# Side-chain swaps in a minibinder against an archaeal transglutaminase-like protein

The surface covered by this minibinder spans helices, loops and a strand of its target, an archaeal transglutaminase-like domain-containing protein. It mixes aromatic and aliphatic side chains with many arginines, and the 64-residue binder lays two helices across it.

Target sequence: MNLRTLWSAVARWTPWVFVAPRRYVGRGTKWGTFDFESWTERYEWREDEWNGWFDVARTPGETVEAETGDCEDYALVAASWALARGRTPVGLGFCFTSRLPVPRHAIAYDRDRVYSSGEVREESVDAFLDRTEYTWALRRRLA

Starting binder sequence: MDIELFLRLIAIEAALSREIRRSRKSGKASPEELKALRAALSAVQEIIYEMQKKDEDDGDDADQ

Predicted starting complex, target first:
Amino acid sequence: MNLRTLWSAVARWTPWVFVAPRRYVGRGTKWGTFDFESWTERYEWREDEWNGWFDVARTPGETVEAETGDCEDYALVAASWALARGRTPVGLGFCFTSRLPVPRHAIAYDRDRVYSSGEVREESVDAFLDRTEYTWALRRRLA
Amino acid sequence: MDIELFLRLIAIEAALSREIRRSRKSGKASPEELKALRAALSAVQEIIYEMQKKDEDDGDDADQ
């Protein structure tokens, strides 16, 4: 099995948001009028019972309606809103705790904020990493 | 998209991100060295972004 084949197999399960993240964000002007600030206060982070590493991410619309999800679900909603608000550069961050490339957390970021599992802070990704257990991150810019 | 190049660039991004963090934590890297590492990371991230954007513009809807 070559590297390309292995990557494709892994990407089909959960990490596809990592390879082609623009396919998973919500599009359209409705995201700019979405009351993200109110919604994020109601959002309840929960660890997926199915061990979210292998789960297919919900659409951002489904996550908005549910008001709950894992870290990827929140990040996709936050990124969708930030994009529609023109807060570029906007992207997703995948955070790690070891040398193994196994993601442990997902965030969204924009030009001056980090969005992490219901928490919004005016900080850089580097600052986020400094205050958490995550030791490094990969970023996928959306715009 | 050249998948092998893409994956190699992601591996380089990971190595640079880890090296920047290690260098900041140790305090041994000069400001100039950290600036150079961040510039390199930024350059790699921009190449990855352009590859992703081009791939999406070329239409990858095999699982439509």

All structures and binding effects described here come from computation, not measurement. Each design is made from the best design so far and compared with it.

## 1. I48K

The swap I48K places a lysine on binder helix 2, where the isoleucine only grazes target R140. Binding after the swap is predicted to be reduced. The variant cannot be placed reliably on the target, so its contacts are unknown, although repulsion between the lysine and R140 is a plausible cause. The binder keeps I48.

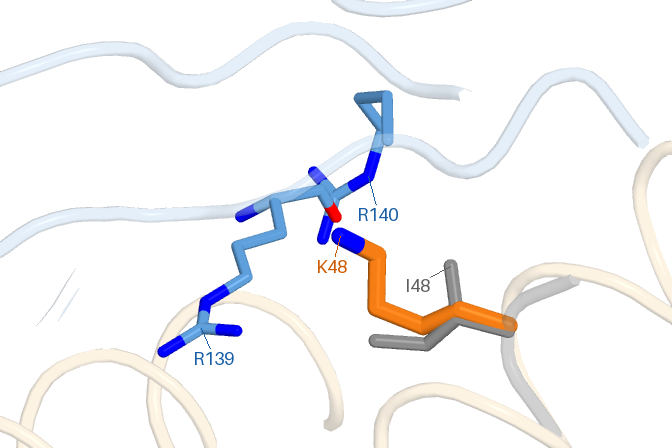
I48K near target R139 and R140, with the variant laid onto the earlier pose; the old side chain is gray, the new one orange and target residues blue. Dashes in these pictures mark polar contacts in a single prediction; the text follows the consensus of the predictions, so the two can differ.

## 2. A14W and E56W

Tryptophans replace binder A14, which lies against target W136, and binder E56, which forms a salt bridge with target R22. With both swaps, binding is expected to decrease. No dependable pose emerges. Crowding at position 14 or loss of the charge pair could be responsible, but the effects cannot be separated, and neither swap is kept.

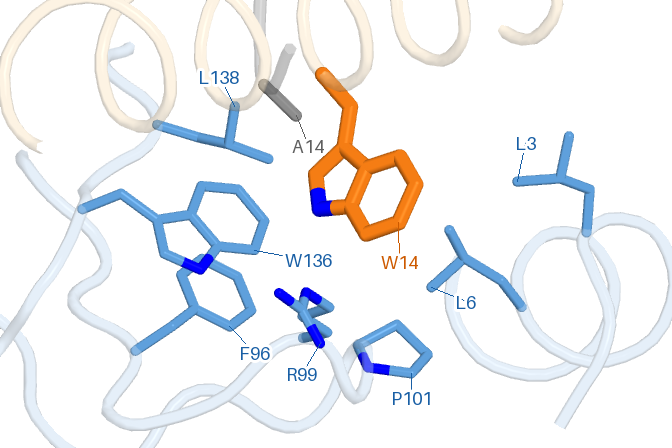
A14W, with target residues including R99, W136 and L138.

## 3. Y49R

Binder Y49, on helix 2, rests against target R141 and A143 and here becomes arginine. The variant should bind less tightly than the starting design. Its position on the target is uncertain, but exchanging an aromatic ring for a positive charge beside an arginine probably costs packing and adds repulsion. Y49 stays.

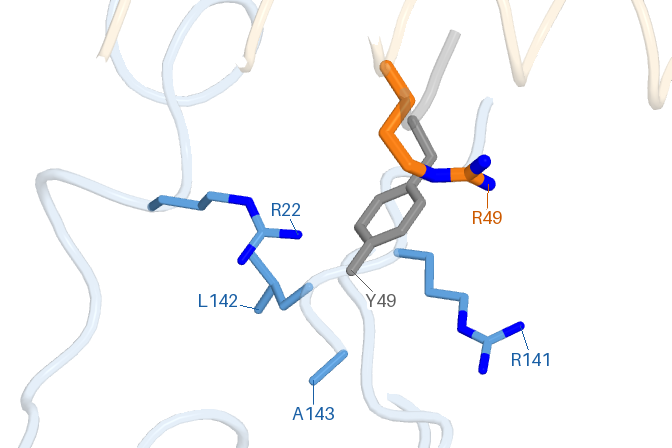
Y49R, with target R22, R141, L142 and A143.

## 4. E46A

The swap E46A removes a helix 2 carboxylate that pairs with target R141. Its predicted effect on binding is essentially nothing. The alanine makes no lasting contact, while binder Q52 and E56 gain hydrogen bonds to the backbone of target F18 and R22, respectively. Either the salt bridge contributes little or these gains offset it. The starting design is retained.

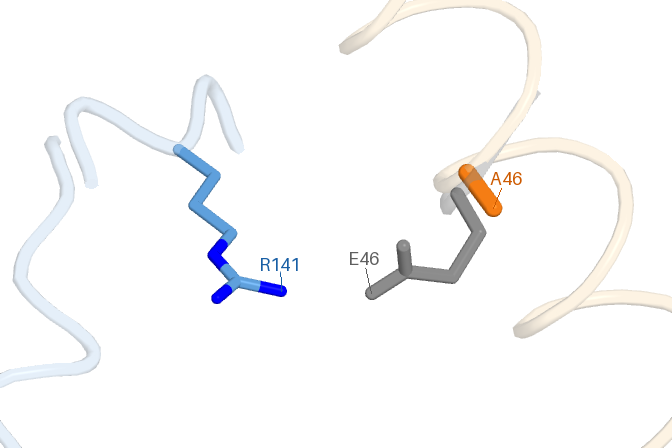
E46A beside target R141.

## 5. L7F

On helix 1, binder L7 sits against target L3 and W7. Once it becomes phenylalanine, the binder is predicted to bind more tightly. The ring itself only brushes target T14, but binder I10 now meets target L138, and binder R21 hydrogen-bonds to the backbone of target Y134. The benefit may therefore be indirect, arising from how the helix settles. L7F is carried forward.

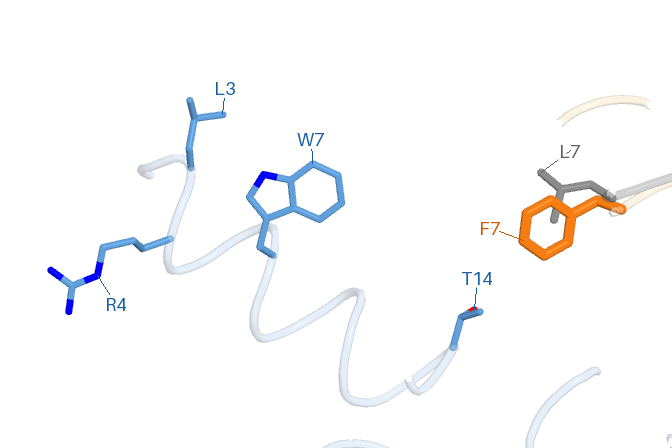
L7F, with target L3, R4, W7 and T14.

## 6. Q52T and E56D

These swaps shorten two helix 2 residues: Q52, which touches target P21, and E56, which lies against target R22 in a salt bridge. Against the best design so far, the computed advantage goes to the variant. T52 hydrogen-bonds to target R22 and R140, D56 preserves the salt bridge, and binder Y49 also gains contact with that R22. Shorter side chains may let the helix fit more closely, though neither swap can be credited alone. Both are kept.

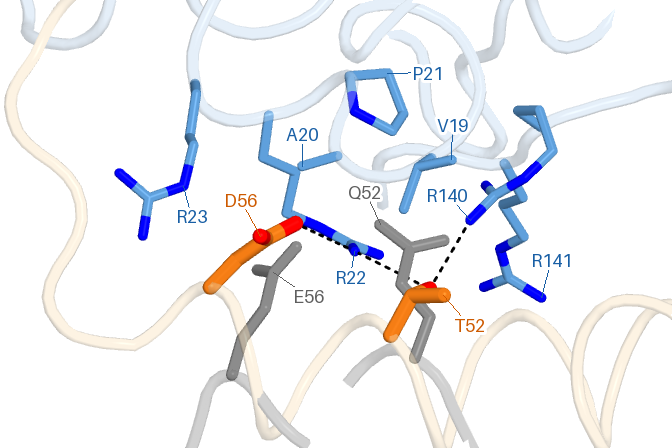
Q52T and E56D, with target residues including P21, R22 and R140.

## 7. T52N

Asparagine replaces binder T52, the hydrogen-bond partner of target R22 and R140. Modelled binding after this swap is reduced. N52 bonds to the backbone of target V19 instead, and binder F7 and I10 lose their respective contacts with target A11 and L138. This suggests that a compact hydroxyl-bearing side chain suits the space between the arginines better than an amide does. T52 stays.

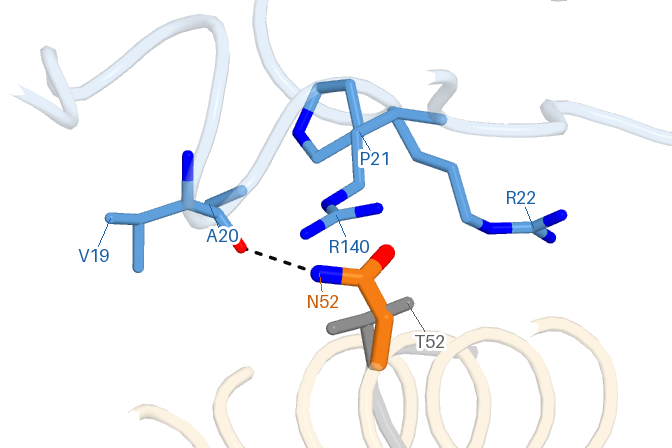
T52N, with target residues including V19, R22 and R140.

## 8. Y49L

Binder Y49, now lying against target R22, R141 and A143, is swapped for leucine. Binding is expected to decrease sharply relative to the best design so far, and no trustworthy pose is found. Leucine adds no charge, so the result points to the tyrosine itself, whose flat ring can lie along arginine side chains as a branched aliphatic group cannot. The swap is discarded.

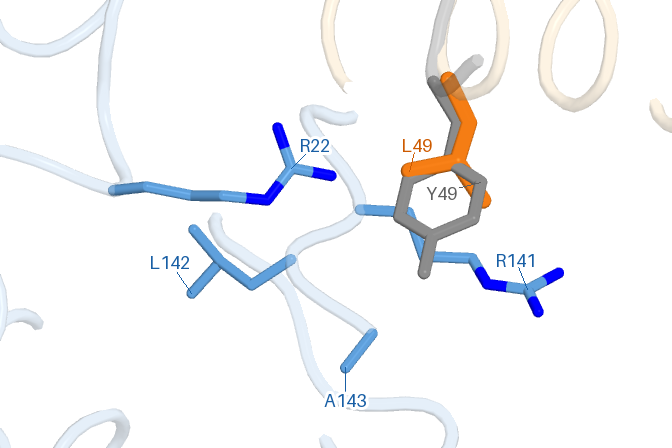
Y49L, with target R22, R141, L142 and A143.

## 9. G59Y

Near the end of helix 2, binder G59 has no persistent contact with the target. The G59Y variant should bind more tightly than the best design so far. The tyrosine reaches target R23, and it may also steady the helix, since glycine favors helices poorly. Elsewhere, helix 1 loses some packing, but binder R8 is no longer close to the like charge of target R4. G59Y is carried forward.

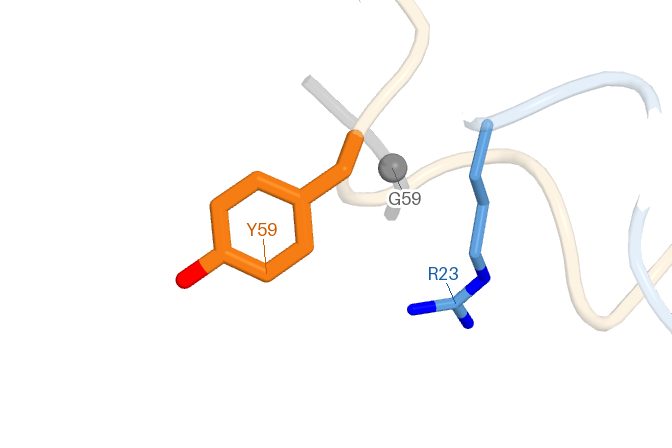
G59Y beside target R23.

## 10. F6Y

The swap F6Y adds a hydroxyl to a helix 1 ring nestled against target F18, V19 and R140. Its predicted effect is to reduce binding greatly. Y6 only skims those residues, and binder T52 loses its hydrogen bond to target R140. The hydroxyl probably cannot be accommodated in this largely nonpolar site without displacing the ring. F6 stays.

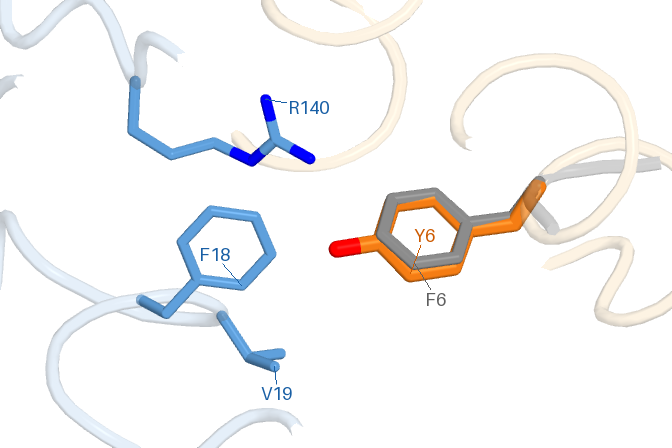
F6Y near target F18, V19 and R140, with the old binder laid onto the new pose.

## 11. K53G

Binder K53, on helix 2, makes only glancing contact with target R22. With glycine in its place, the binder is predicted to bind more loosely. The G53 backbone hydrogen-bonds to that arginine, but binder D56 no longer lies against it. Lost packing and a more flexible helix may outweigh the new bond, and K53 is retained.

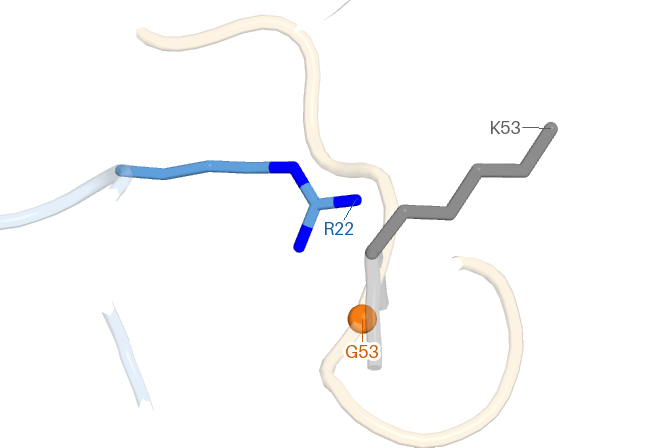
K53G beside target R22.

## 12. F7D and E13K

On helix 1, aspartate replaces F7, which here lightly touches target V19, and lysine replaces E13, which contacts target L138 and hydrogen-bonds to the backbone of target R139. The computed advantage lies with the best design so far, by a wide margin. The variant has no reliable pose. A lysine near target R140 and a carboxylate beside nonpolar residues could each be harmful, and both swaps are dropped.

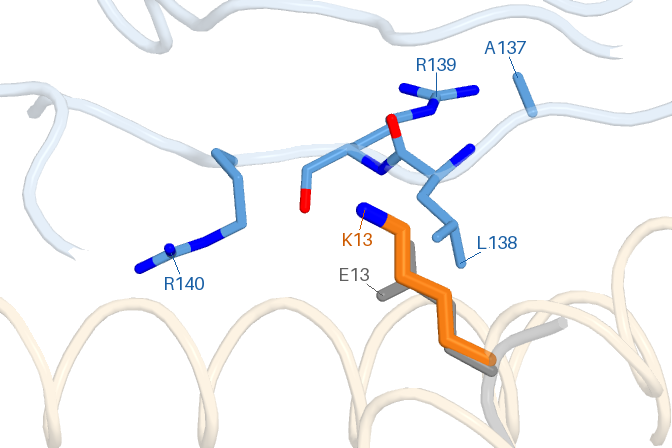
E13K near target A137 to R140, with the variant laid onto the earlier pose.

## 13. I10T and R18I

Threonine replaces binder I10, which lies against target F18 and L138, and isoleucine replaces binder R18, which lies against target W136. Predicted binding after these swaps is improved. T10 still meets F18 and adds a hydrogen bond to target R140, while I18 remains on W136. The pose shifts, and R140 trades its contact with binder F6 for one with binder I48 and a salt bridge to binder E13. Better pairing of R140 may help, as may removing a positive charge near an arginine-rich surface. The swaps are carried forward together, their separate effects unknown.

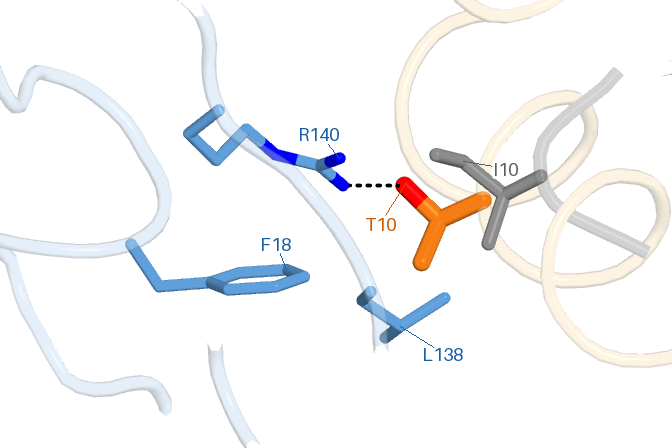
I10T, with target F18, L138 and R140.

## 14. E13Q

Binder E13 now touches target L138, bonds to the backbone of target R139 and pairs with target R140. Glutamine has nearly the same shape but no charge. With E13Q, binding is expected to decrease greatly. Q13 keeps the L138 and R139 contacts, but the salt bridge disappears and the pose shifts. Binder T10 loses its bond to R140, and binder D55 its salt bridge to target R23. The negative charge thus appears important for holding the binder in place, and E13 stays.

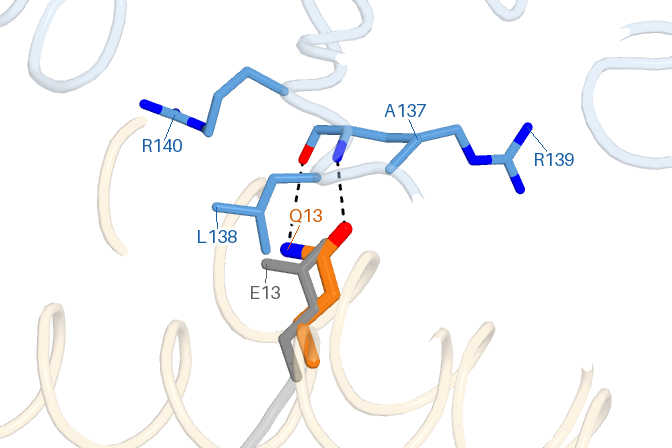
E13Q, with target A137, L138, R139 and R140.

## 15. D60R

The swap D60R reverses the charge of a helix 2 residue that has no stable target contact. The variant should bind more tightly than the best design so far. R60 lies along target R27, and the backbone of binder T52 gains a hydrogen bond to target R22. Charge alone would suggest the opposite outcome, so the contacts explain it only partly. Arginines can stack, however, and that packing may outweigh their repulsion. D60R is kept.

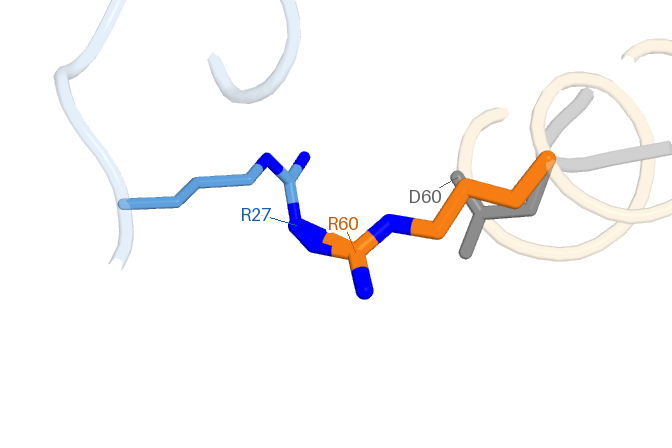
D60R beside target R27.

## 16. Y49E and K53R

Glutamate replaces binder Y49, which rests on target R22, R141 and A143, and arginine replaces binder K53, which just reaches that R22. The modelled effect of the pair is to reduce binding. E49 forms a salt bridge with target R22 and still touches R141, but not A143, while R53 brings a like charge against R22. Binder S17 also loses its bond to the backbone of target A137. Loss of the ring is a likely cause, given the other swaps at position 49, but K53R may contribute. Neither is kept.

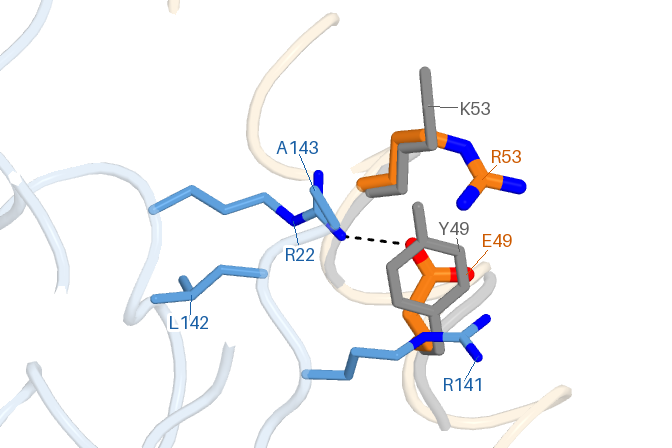
Y49E and K53R, with target R22, R141, L142 and A143.

## 17. R60F

Binder R60 lies against target R27 despite their like charges. Once phenylalanine takes its place, the binder is predicted to bind more loosely. F60 still contacts R27, and binder D56 gains a salt bridge to target R22, while the distant binder R21 loses one to target D126. The local contacts do not explain the preference for arginine. R60 stays.

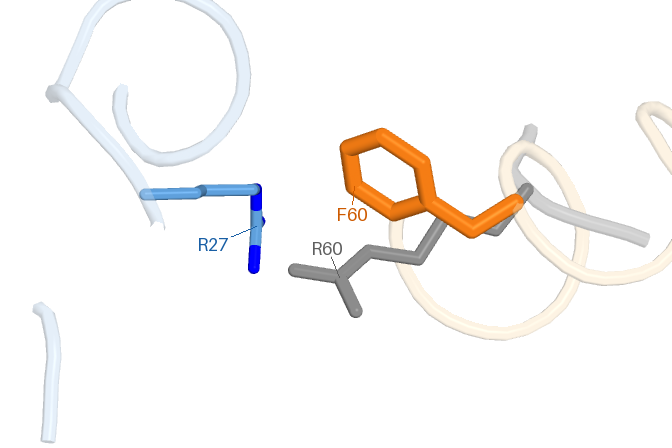
R60F beside target R27.

## What the target favors in a binder

The best design overall is design 15, which carries L7F, I10T, R18I, Q52T, E56D, G59Y and D60R. It is predicted to bind far better than the starting design, and its interface is modelled with confidence.

Final binder sequence: MDIELFFRLTAIEAALSIEIRRSRKSGKASPEELKALRAALSAVQEIIYEMTKKDDDDYRDADQ

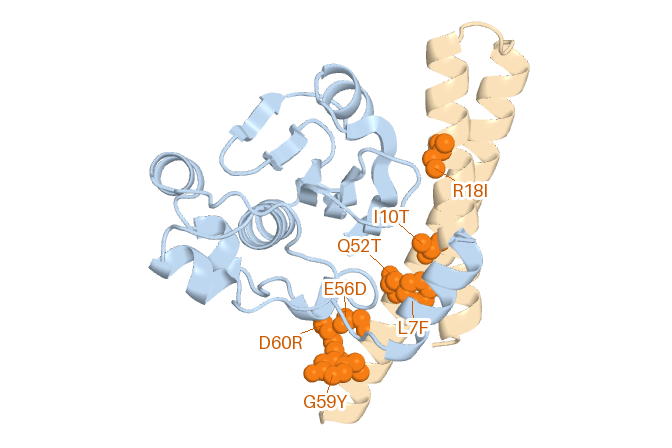
The final complex, with the target pale blue, the binder pale orange and the side chains that differ from the start as orange spheres.

On binder helix 1, the predictions favor phenylalanine at positions 6 and 7, against the nonpolar patch of target A11, W16, F18 and V19. They strongly favor a negative charge at position 13, paired with target R140. Binder T10 and I18, favored as a pair, supply a hydroxyl for that arginine and a nonpolar contact with target W136, which the small binder A14 also meets. Binder S17 bonds to the target strand's backbone, and binder R21 and R24 pair with target D130, though these positions are untested.

On helix 2, the predictions favor side chains that lie along or hydrogen-bond to the target's arginines: tyrosine at 49 for R22 and R141, threonine at 52 with aspartate at 56 for R22, tyrosine at 59 for R23, and arginine at 60 for R27. The salt bridge from binder E46 appears dispensable.

The predictions disfavor a ring hydroxyl at binder position 6, loss of the charge at 13, lysine at 48, loss of the ring at 49, asparagine at 52, glycine at 53, phenylalanine at 60, and tryptophans at 14 and 56 together. Although this surface is rich in arginine, they favor negative charge only at particular sites, and elsewhere side-chain shape seems to matter more.